The target is a Vibrio protein containing a peptidase S24/S26A/S26B/S26C domain, and the binder is a nanobody. This tutorial deals in computed structures and predicted binding, with nothing measured in an assay.

Target sequence: MNDLEAFAKITNTDLLWIITGQNYTQANWLTPNQSIEICRDNSMTPTFTELTPVIIETIKTEQPIHNGVYCIGVTQGIAFRRLQWDEERQGFWLRCDNLHFEPQFSQAPNVIGKVVGAVMPVL

Starting nanobody: QVQLVESGGGLVQAGGSLRLSCGASGTTFTPNLMGWYRQASGKQRELVASINNLGRTNYADSVKGRFTISRDNAKNTVYLQMNSLKPEDTAVYYCKAELFSRFEIYEYWGQGTQVTVSS

Predicted starting complex, target first:
């Protein structure tokens, strides 16, 4: 946890370079609506791990949110959660794939983008 | 200490309009979600409308087309414009704010404001 807090001040560009040896924001295979965010905790293990570069596709405010994995805004930064619509409660369960974390519930989570892939560095 | 203060409730005749306001103080963070719930006598509290800090809204079916939620993030204030009011809209209206930390969602509630719609 303290090591991750120290990394909170490092930009995504710096972390991508440290992790992969490459600047993925210059990759020509990203569409204009896609960007990379670094997973900065173990909440989505085993789906992706700490320091995994995660490819997100921006979600416009008017677009529907379907079940899936999303990047959401939190008080100071972002987090990744698996969202599941609850018709009875008219909102979303926000689940971590790491079962050590309890799910949370929100009527309208602050969805930044949909996870469409992850980049696993290979040395 | 986070505090939510509602205003704008009162007595109104059916078909009329009211505008509720709710300001959040005691925090430097913009709440990730703000919204309105209501509780009629003898019933459970139910969602009326909510809005996140990116402008995405959610409305109960019973109020769609009649109520409009909006917010001013710079003032940490949420508004509910209530048009075409019906007697069944009579309830105590509560403001809610959520602050999303990485592993916890903190909820804050106002004291409530009475809305009474007469026939």

Numbering runs sequentially along each chain, without an antibody numbering scheme. The site spans strands and loops, including target Asp41, Lys60 to Ile65, Val74 to Arg81 and Phe101 to Asn110. The nanobody meets it mainly through its binding loops, CDR1, CDR2 and CDR3. Each trial makes substitutions in the parent, the best design so far, and is judged against it.

Should I expect Phe29Gln + Arg102Leu + Phe103Asn to leave binding intact, or change it?

Prediction: Change it, much for the worse. In the parent, Phe29 in CDR1 rests on target Thr75 and Gln76. In CDR3, Arg102 forms a salt bridge with target Asp41 and hydrogen bonds with Ile78 and Arg81, while Phe103 lies against target Asp41 and Phe101. The variant has no reliable pose. Losing the rings and the charge could explain this, but no substitution can be singled out.

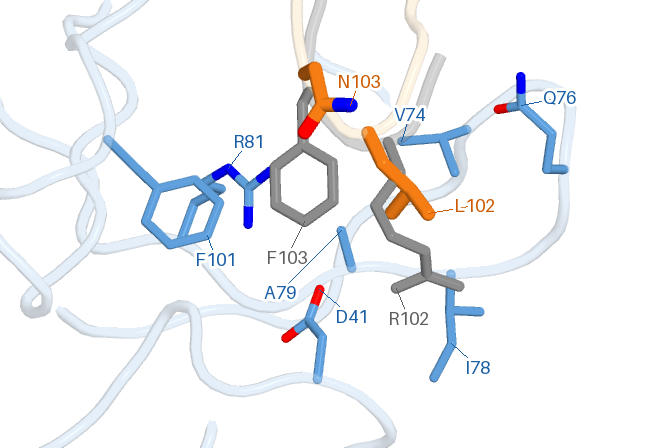
Arg102Leu and Phe103Asn near target Asp41, Arg81 and Phe101, with old side chains gray, new ones orange and target residues blue. In every panel, a dashed line is a polar contact in that particular model; the text follows the consensus of the predictions, so the two can differ.

For the Phe29Asn variant, which way does binding move?

Prediction: No directional change. The small, polar asparagine makes no lasting contact where the ring touched target Thr75 and Gln76. Elsewhere, binder Tyr37 gains a hydrogen bond to target Gln107, and the binder's Leu54 backbone loses its bond to Thr61. The ring seems dispensable, but with no gain, the parent stays.

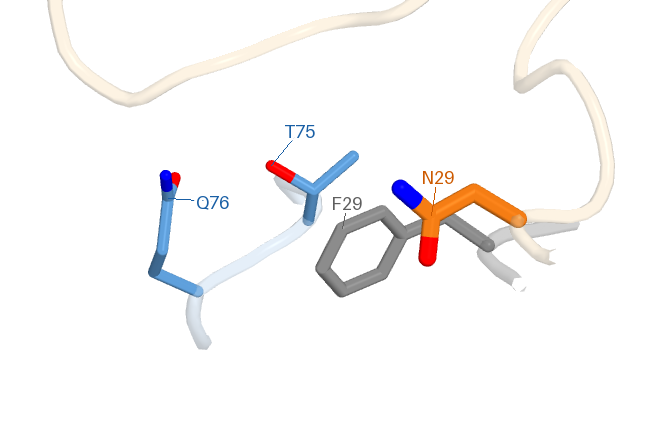
Phe29Asn beside target Thr75 and Gln76.

Does Leu54Tyr + Arg102Leu reduce binding?

Prediction: Yes, it reduces it. The parent's Leu54, in CDR2, touches target Asn110 and bonds through its backbone to Thr61. At position 102, leucine cannot reproduce arginine's salt bridge or side-chain hydrogen bonds. That is a plausible cost, but no dependable pose emerges, and this trial cannot separate the substitutions.

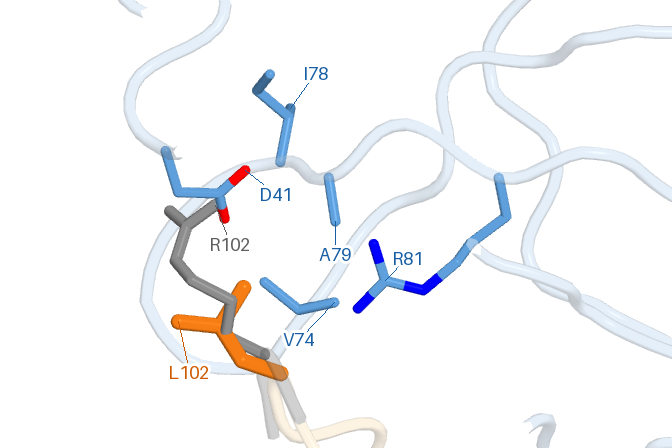
Arg102Leu near target Asp41, Ile78 and Arg81.

Should I expect Asn53Ser + Phe103Tyr to preserve binding, or alter it?

Prediction: Alter it, for the better. Ser53 in CDR2 keeps the hydrogen bond that asparagine made to target Asn110. Tyr103 still lies on target Phe101, and now hydrogen bonds to Asp41 and, through its backbone, to Gln104. Binder Phe29 loses touch with target Gln76, and binder Asn58 loses its bond to Gln107. A hydroxyl suits a ring beside a carboxylate, though either substitution may supply the gain. Both enter the parent.

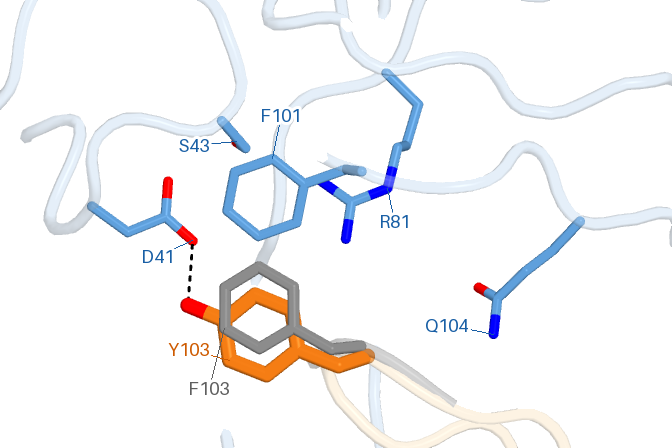
Phe103Tyr among target Asp41, Phe101 and Gln104.

For Ser50Thr + Leu99Ile + Phe100Asp, what is the direction of any change in binding?

Prediction: Upward, binding improves. Thr50 in CDR2 only grazes target Ala108, much as serine did, and Ile99 in CDR3 brushes Thr75, where leucine packed. Asp100 keeps phenylalanine's contact with target Val74 and its backbone-to-backbone hydrogen bond with Thr75.

Elsewhere, binder Asn32 gains hydrogen bonds to target Ser106 and the Ala108 backbone, and the binder's Ser53 backbone bonds to Asn110. Binder Asn52 loses some contacts, and Tyr103 loses its bond to target Gln104. The benefit may come from the loops settling differently. All three substitutions are carried forward.

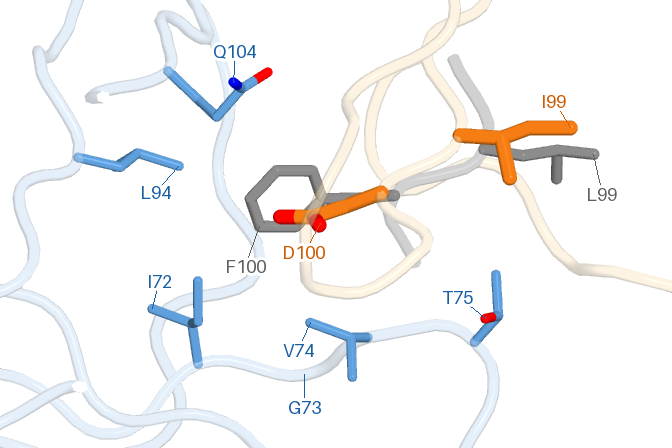
Phe100Asp and Leu99Ile near target Val74 and Thr75.

Does Thr50Ser + Ser53His + Ser101Asn weaken binding?

Prediction: Yes, greatly. Binder Thr50 and Ser101 hardly reach the target, whereas Ser53 holds target Asn110 through both side chain and backbone. A bulky histidine may not fit there, but with three substitutions and no trustworthy pose, that remains a guess.

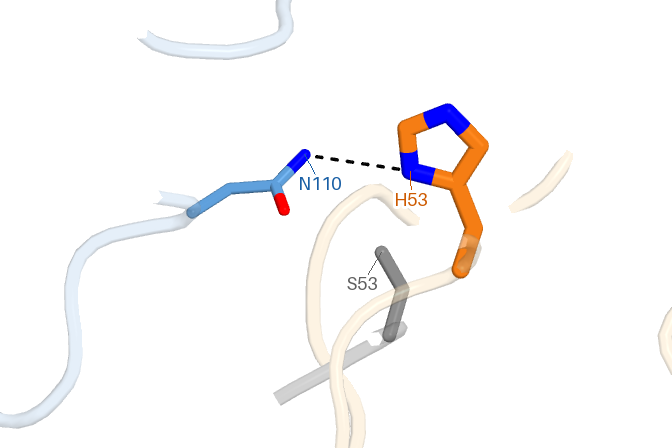
Ser53His beside target Asn110.

Should I expect Leu54Tyr alone to leave binding intact, or change it?

Prediction: Change it, for the better. Leucine lay against target Asn110, and tyrosine keeps that contact while reaching Ile112. The longer aromatic side chain probably helps by covering more nonpolar surface, and it joins the parent. This also points to Arg102Leu as the liability in their earlier pairing, although the parent has since changed.

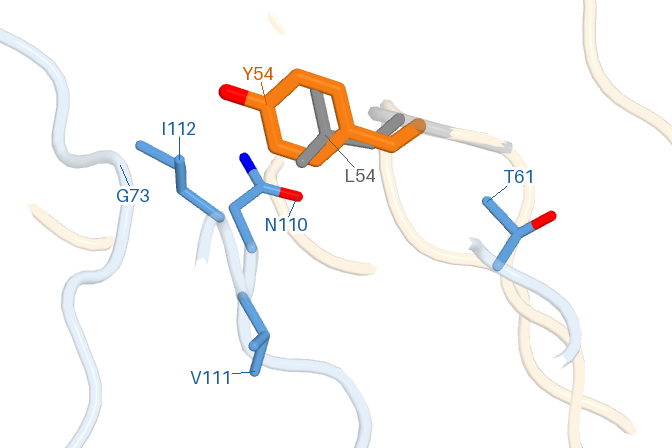
Leu54Tyr near target Asn110 and Ile112.

For the Asp100Val variant, which way does binding go?

Prediction: Downward, binding deteriorates sharply. Valine keeps the backbone bond with target Thr75 but loses the contact with Val74. Binder Arg102 also loses its contacts with target Val74 and the Gln76 backbone, although Tyr54 gains one with Val111. A nonpolar side chain looks natural beside a target valine, yet this branched one appears to unsettle CDR3.

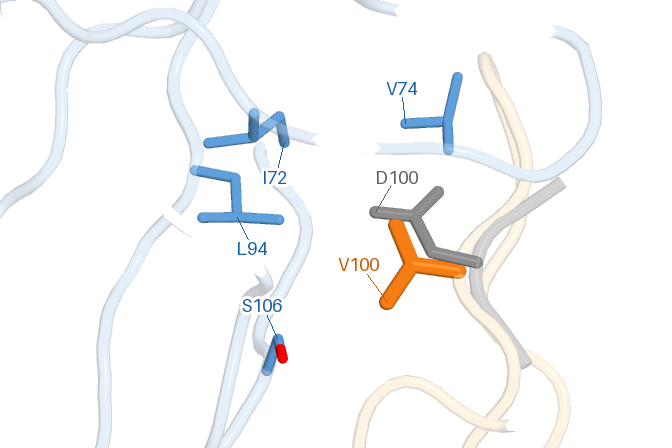
Asp100Val near target Ile72, Val74 and Leu94.

Does Arg56Phe + Ile99Asp + Asp100Leu reduce binding?

Prediction: Yes, severely. Arg56 in CDR2 hydrogen bonds to the target backbone at Lys60, Thr61 and Gln63, and lies against Thr61 and Ile65. Phenylalanine cannot supply those bonds. The variant also moves a negative charge from position 100, beside target Val74, to 99, near Thr75. No reliable pose remains, so the cause is unresolved.

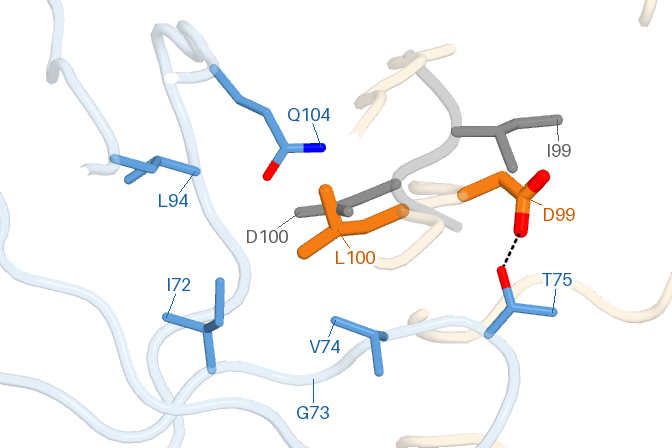
Asp100Leu and Ile99Asp near target Val74 and Thr75.

Should I expect Asp100Phe to maintain binding, or change it?

Prediction: Change it, much for the worse. The restored ring keeps the contacts with target Val74 and Thr75 and adds Ile72, Pro109 and Asn110. However, binder Asn32 loses its bonds to target Ser106 and Ala108, and binder Leu33 leaves Gln107. New bonds from binder Asn52 and Tyr103 evidently do not compensate.

This reversal suggests that aspartate contributed to the earlier gain. It may support the surrounding loops better than phenylalanine or valine does, although its own contacts do not show why.

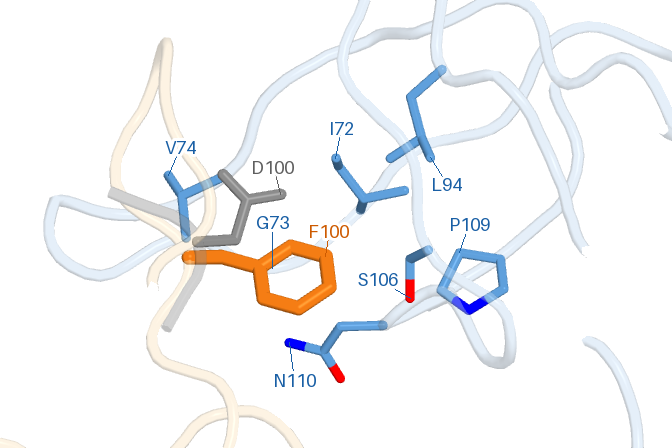
Asp100Phe among target Ile72, Val74, Pro109 and Asn110.

For Glu98Asp + Asp100Thr + Ile105Leu, in which direction does binding shift, if any?

Prediction: Downward, by a wide margin. In the parent's CDR3, Glu98 hydrogen bonds to target Ser106 and the Gln107 backbone, Asp100 meets Val74, and Ile105 packs and bonds with Gln104. A shorter acid may fall short, and altered branching may disturb the fit. Without a credible pose, these possibilities cannot be separated.

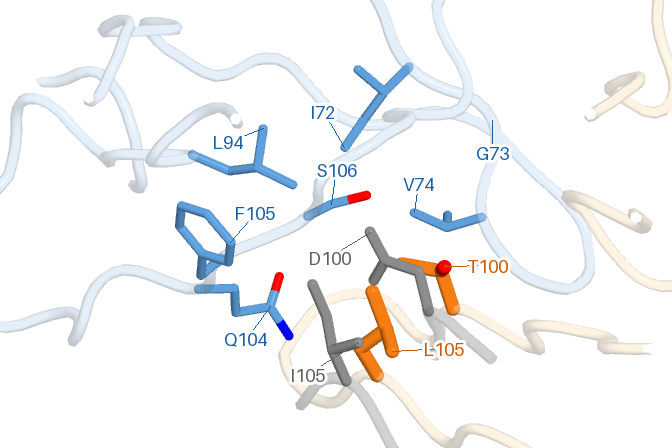
Asp100Thr and Ile105Leu near target Val74 and Gln104.

Does Asn32Tyr lower binding?

Prediction: Yes, markedly. Asn32 in CDR1 bonds to target Ser106 and the Ala108 backbone while touching Asn110. With tyrosine, no convincing pose is found. A large ring probably cannot fit where the compact amide does, or reproduce its hydrogen bonds.

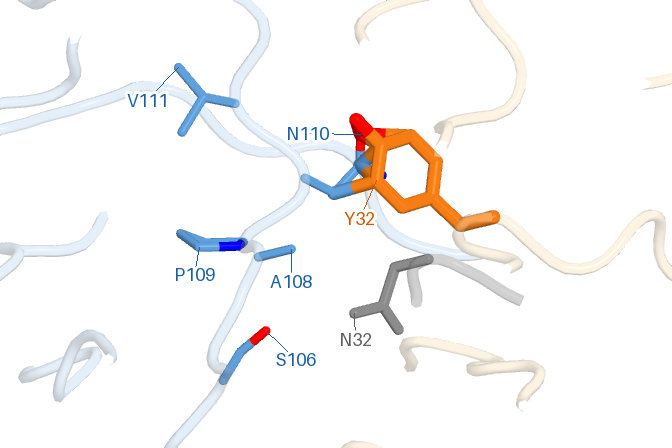
Asn32Tyr near target Ser106, Ala108 and Asn110.

Should I expect Gly55Lys + Glu98Thr to leave binding as it is, or change it?

Prediction: Change it, greatly for the worse. Lys55 in CDR2 only skims target Thr61, as glycine did. Thr98 makes no stable contact, giving up glutamate's bonds to target Ser106 and Gln107. Binder Asn32 also loses Ser106, and binder Asn52 trades Ala108 and Pro109 for Asn110, while the Tyr103 backbone gains a bond to target Gln104. Shortening residue 98 is the likelier cause, though it is not tested alone.

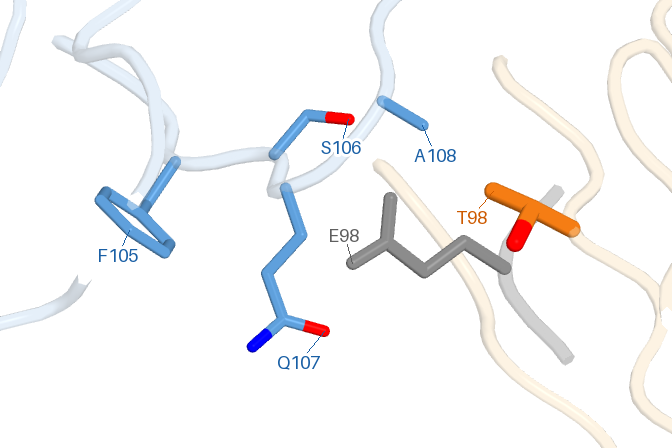
Glu98Thr near target Ser106 and Gln107.

For Leu33Phe + Arg102Tyr + Tyr103Phe, which way does binding move?

Prediction: Downward, and steeply. The parent's Leu33 rests on target Gln107 and Ala108. Arg102, by now without its salt bridge, touches target Val74 and bonds to the Gln76 and Ile78 backbone. Tyr103 bonds to target Asp41. Added bulk and lost hydrogen-bond donors could each matter, but there is no dependable pose to inspect.

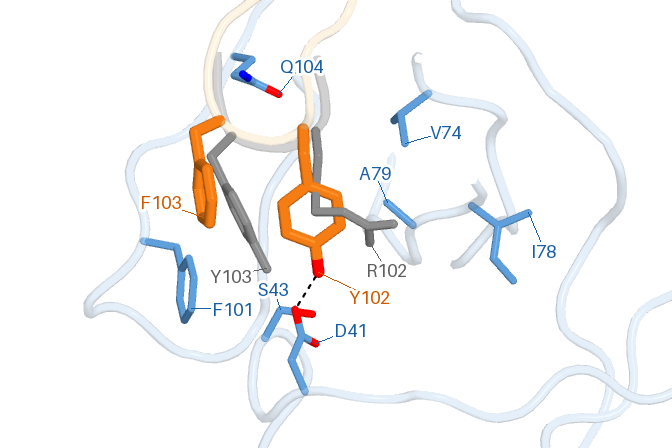
Arg102Tyr and Tyr103Phe near target Asp41, Ile78 and Phe101.

Does Tyr103Leu reduce binding?

Prediction: Yes, drastically. Leucine has neither the hydroxyl that bonds to target Asp41 nor the ring that lies on Phe101, and no reliable pose results. Since phenylalanine supports a pose in the starting design, the ring itself probably matters.

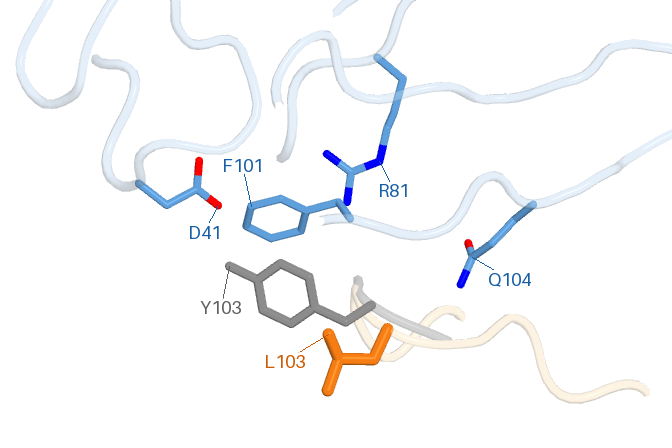
Tyr103Leu near target Asp41 and Phe101.

The best design overall carries Ser50Thr + Asn53Ser + Leu54Tyr + Leu99Ile + Phe100Asp + Phe103Tyr. It is predicted to bind far better than the start, with a confidently modelled interface.

Final nanobody: QVQLVESGGGLVQAGGSLRLSCGASGTTFTPNLMGWYRQASGKQRELVATINSYGRTNYADSVKGRFTISRDNAKNTVYLQMNSLKPEDTAVYYCKAEIDSRYEIYEYWGQGTQVTVSS

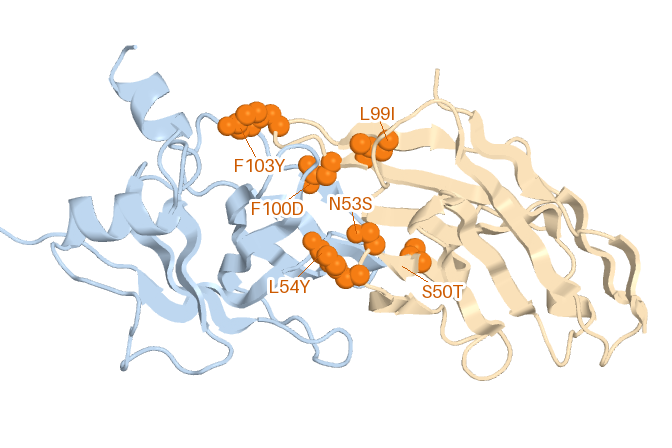
The final complex, with the target pale blue, the binder pale orange and side chains that differ from the start as orange spheres.

For this target, the predictions favor a polar network with selectively placed rings. Single substitutions support a compact amide at binder position 32, facing target Ser106 and Ala108, and aspartate at 100, beside Val74. They also support tyrosine at 54, reaching target Ile112, and at 103, meeting Asp41 and Phe101.

Less directly, the predictions favor a small polar residue at 53 for target Asn110, the reach of glutamate at 98 for Ser106 and Gln107, and arginines at 56 and 102 to bond with the target backbone. The ring at 29 appears optional. They disfavor a bulky ring at 32, leucine at 103, and valine or phenylalanine at 100, where even extra packing accompanies weaker predicted binding.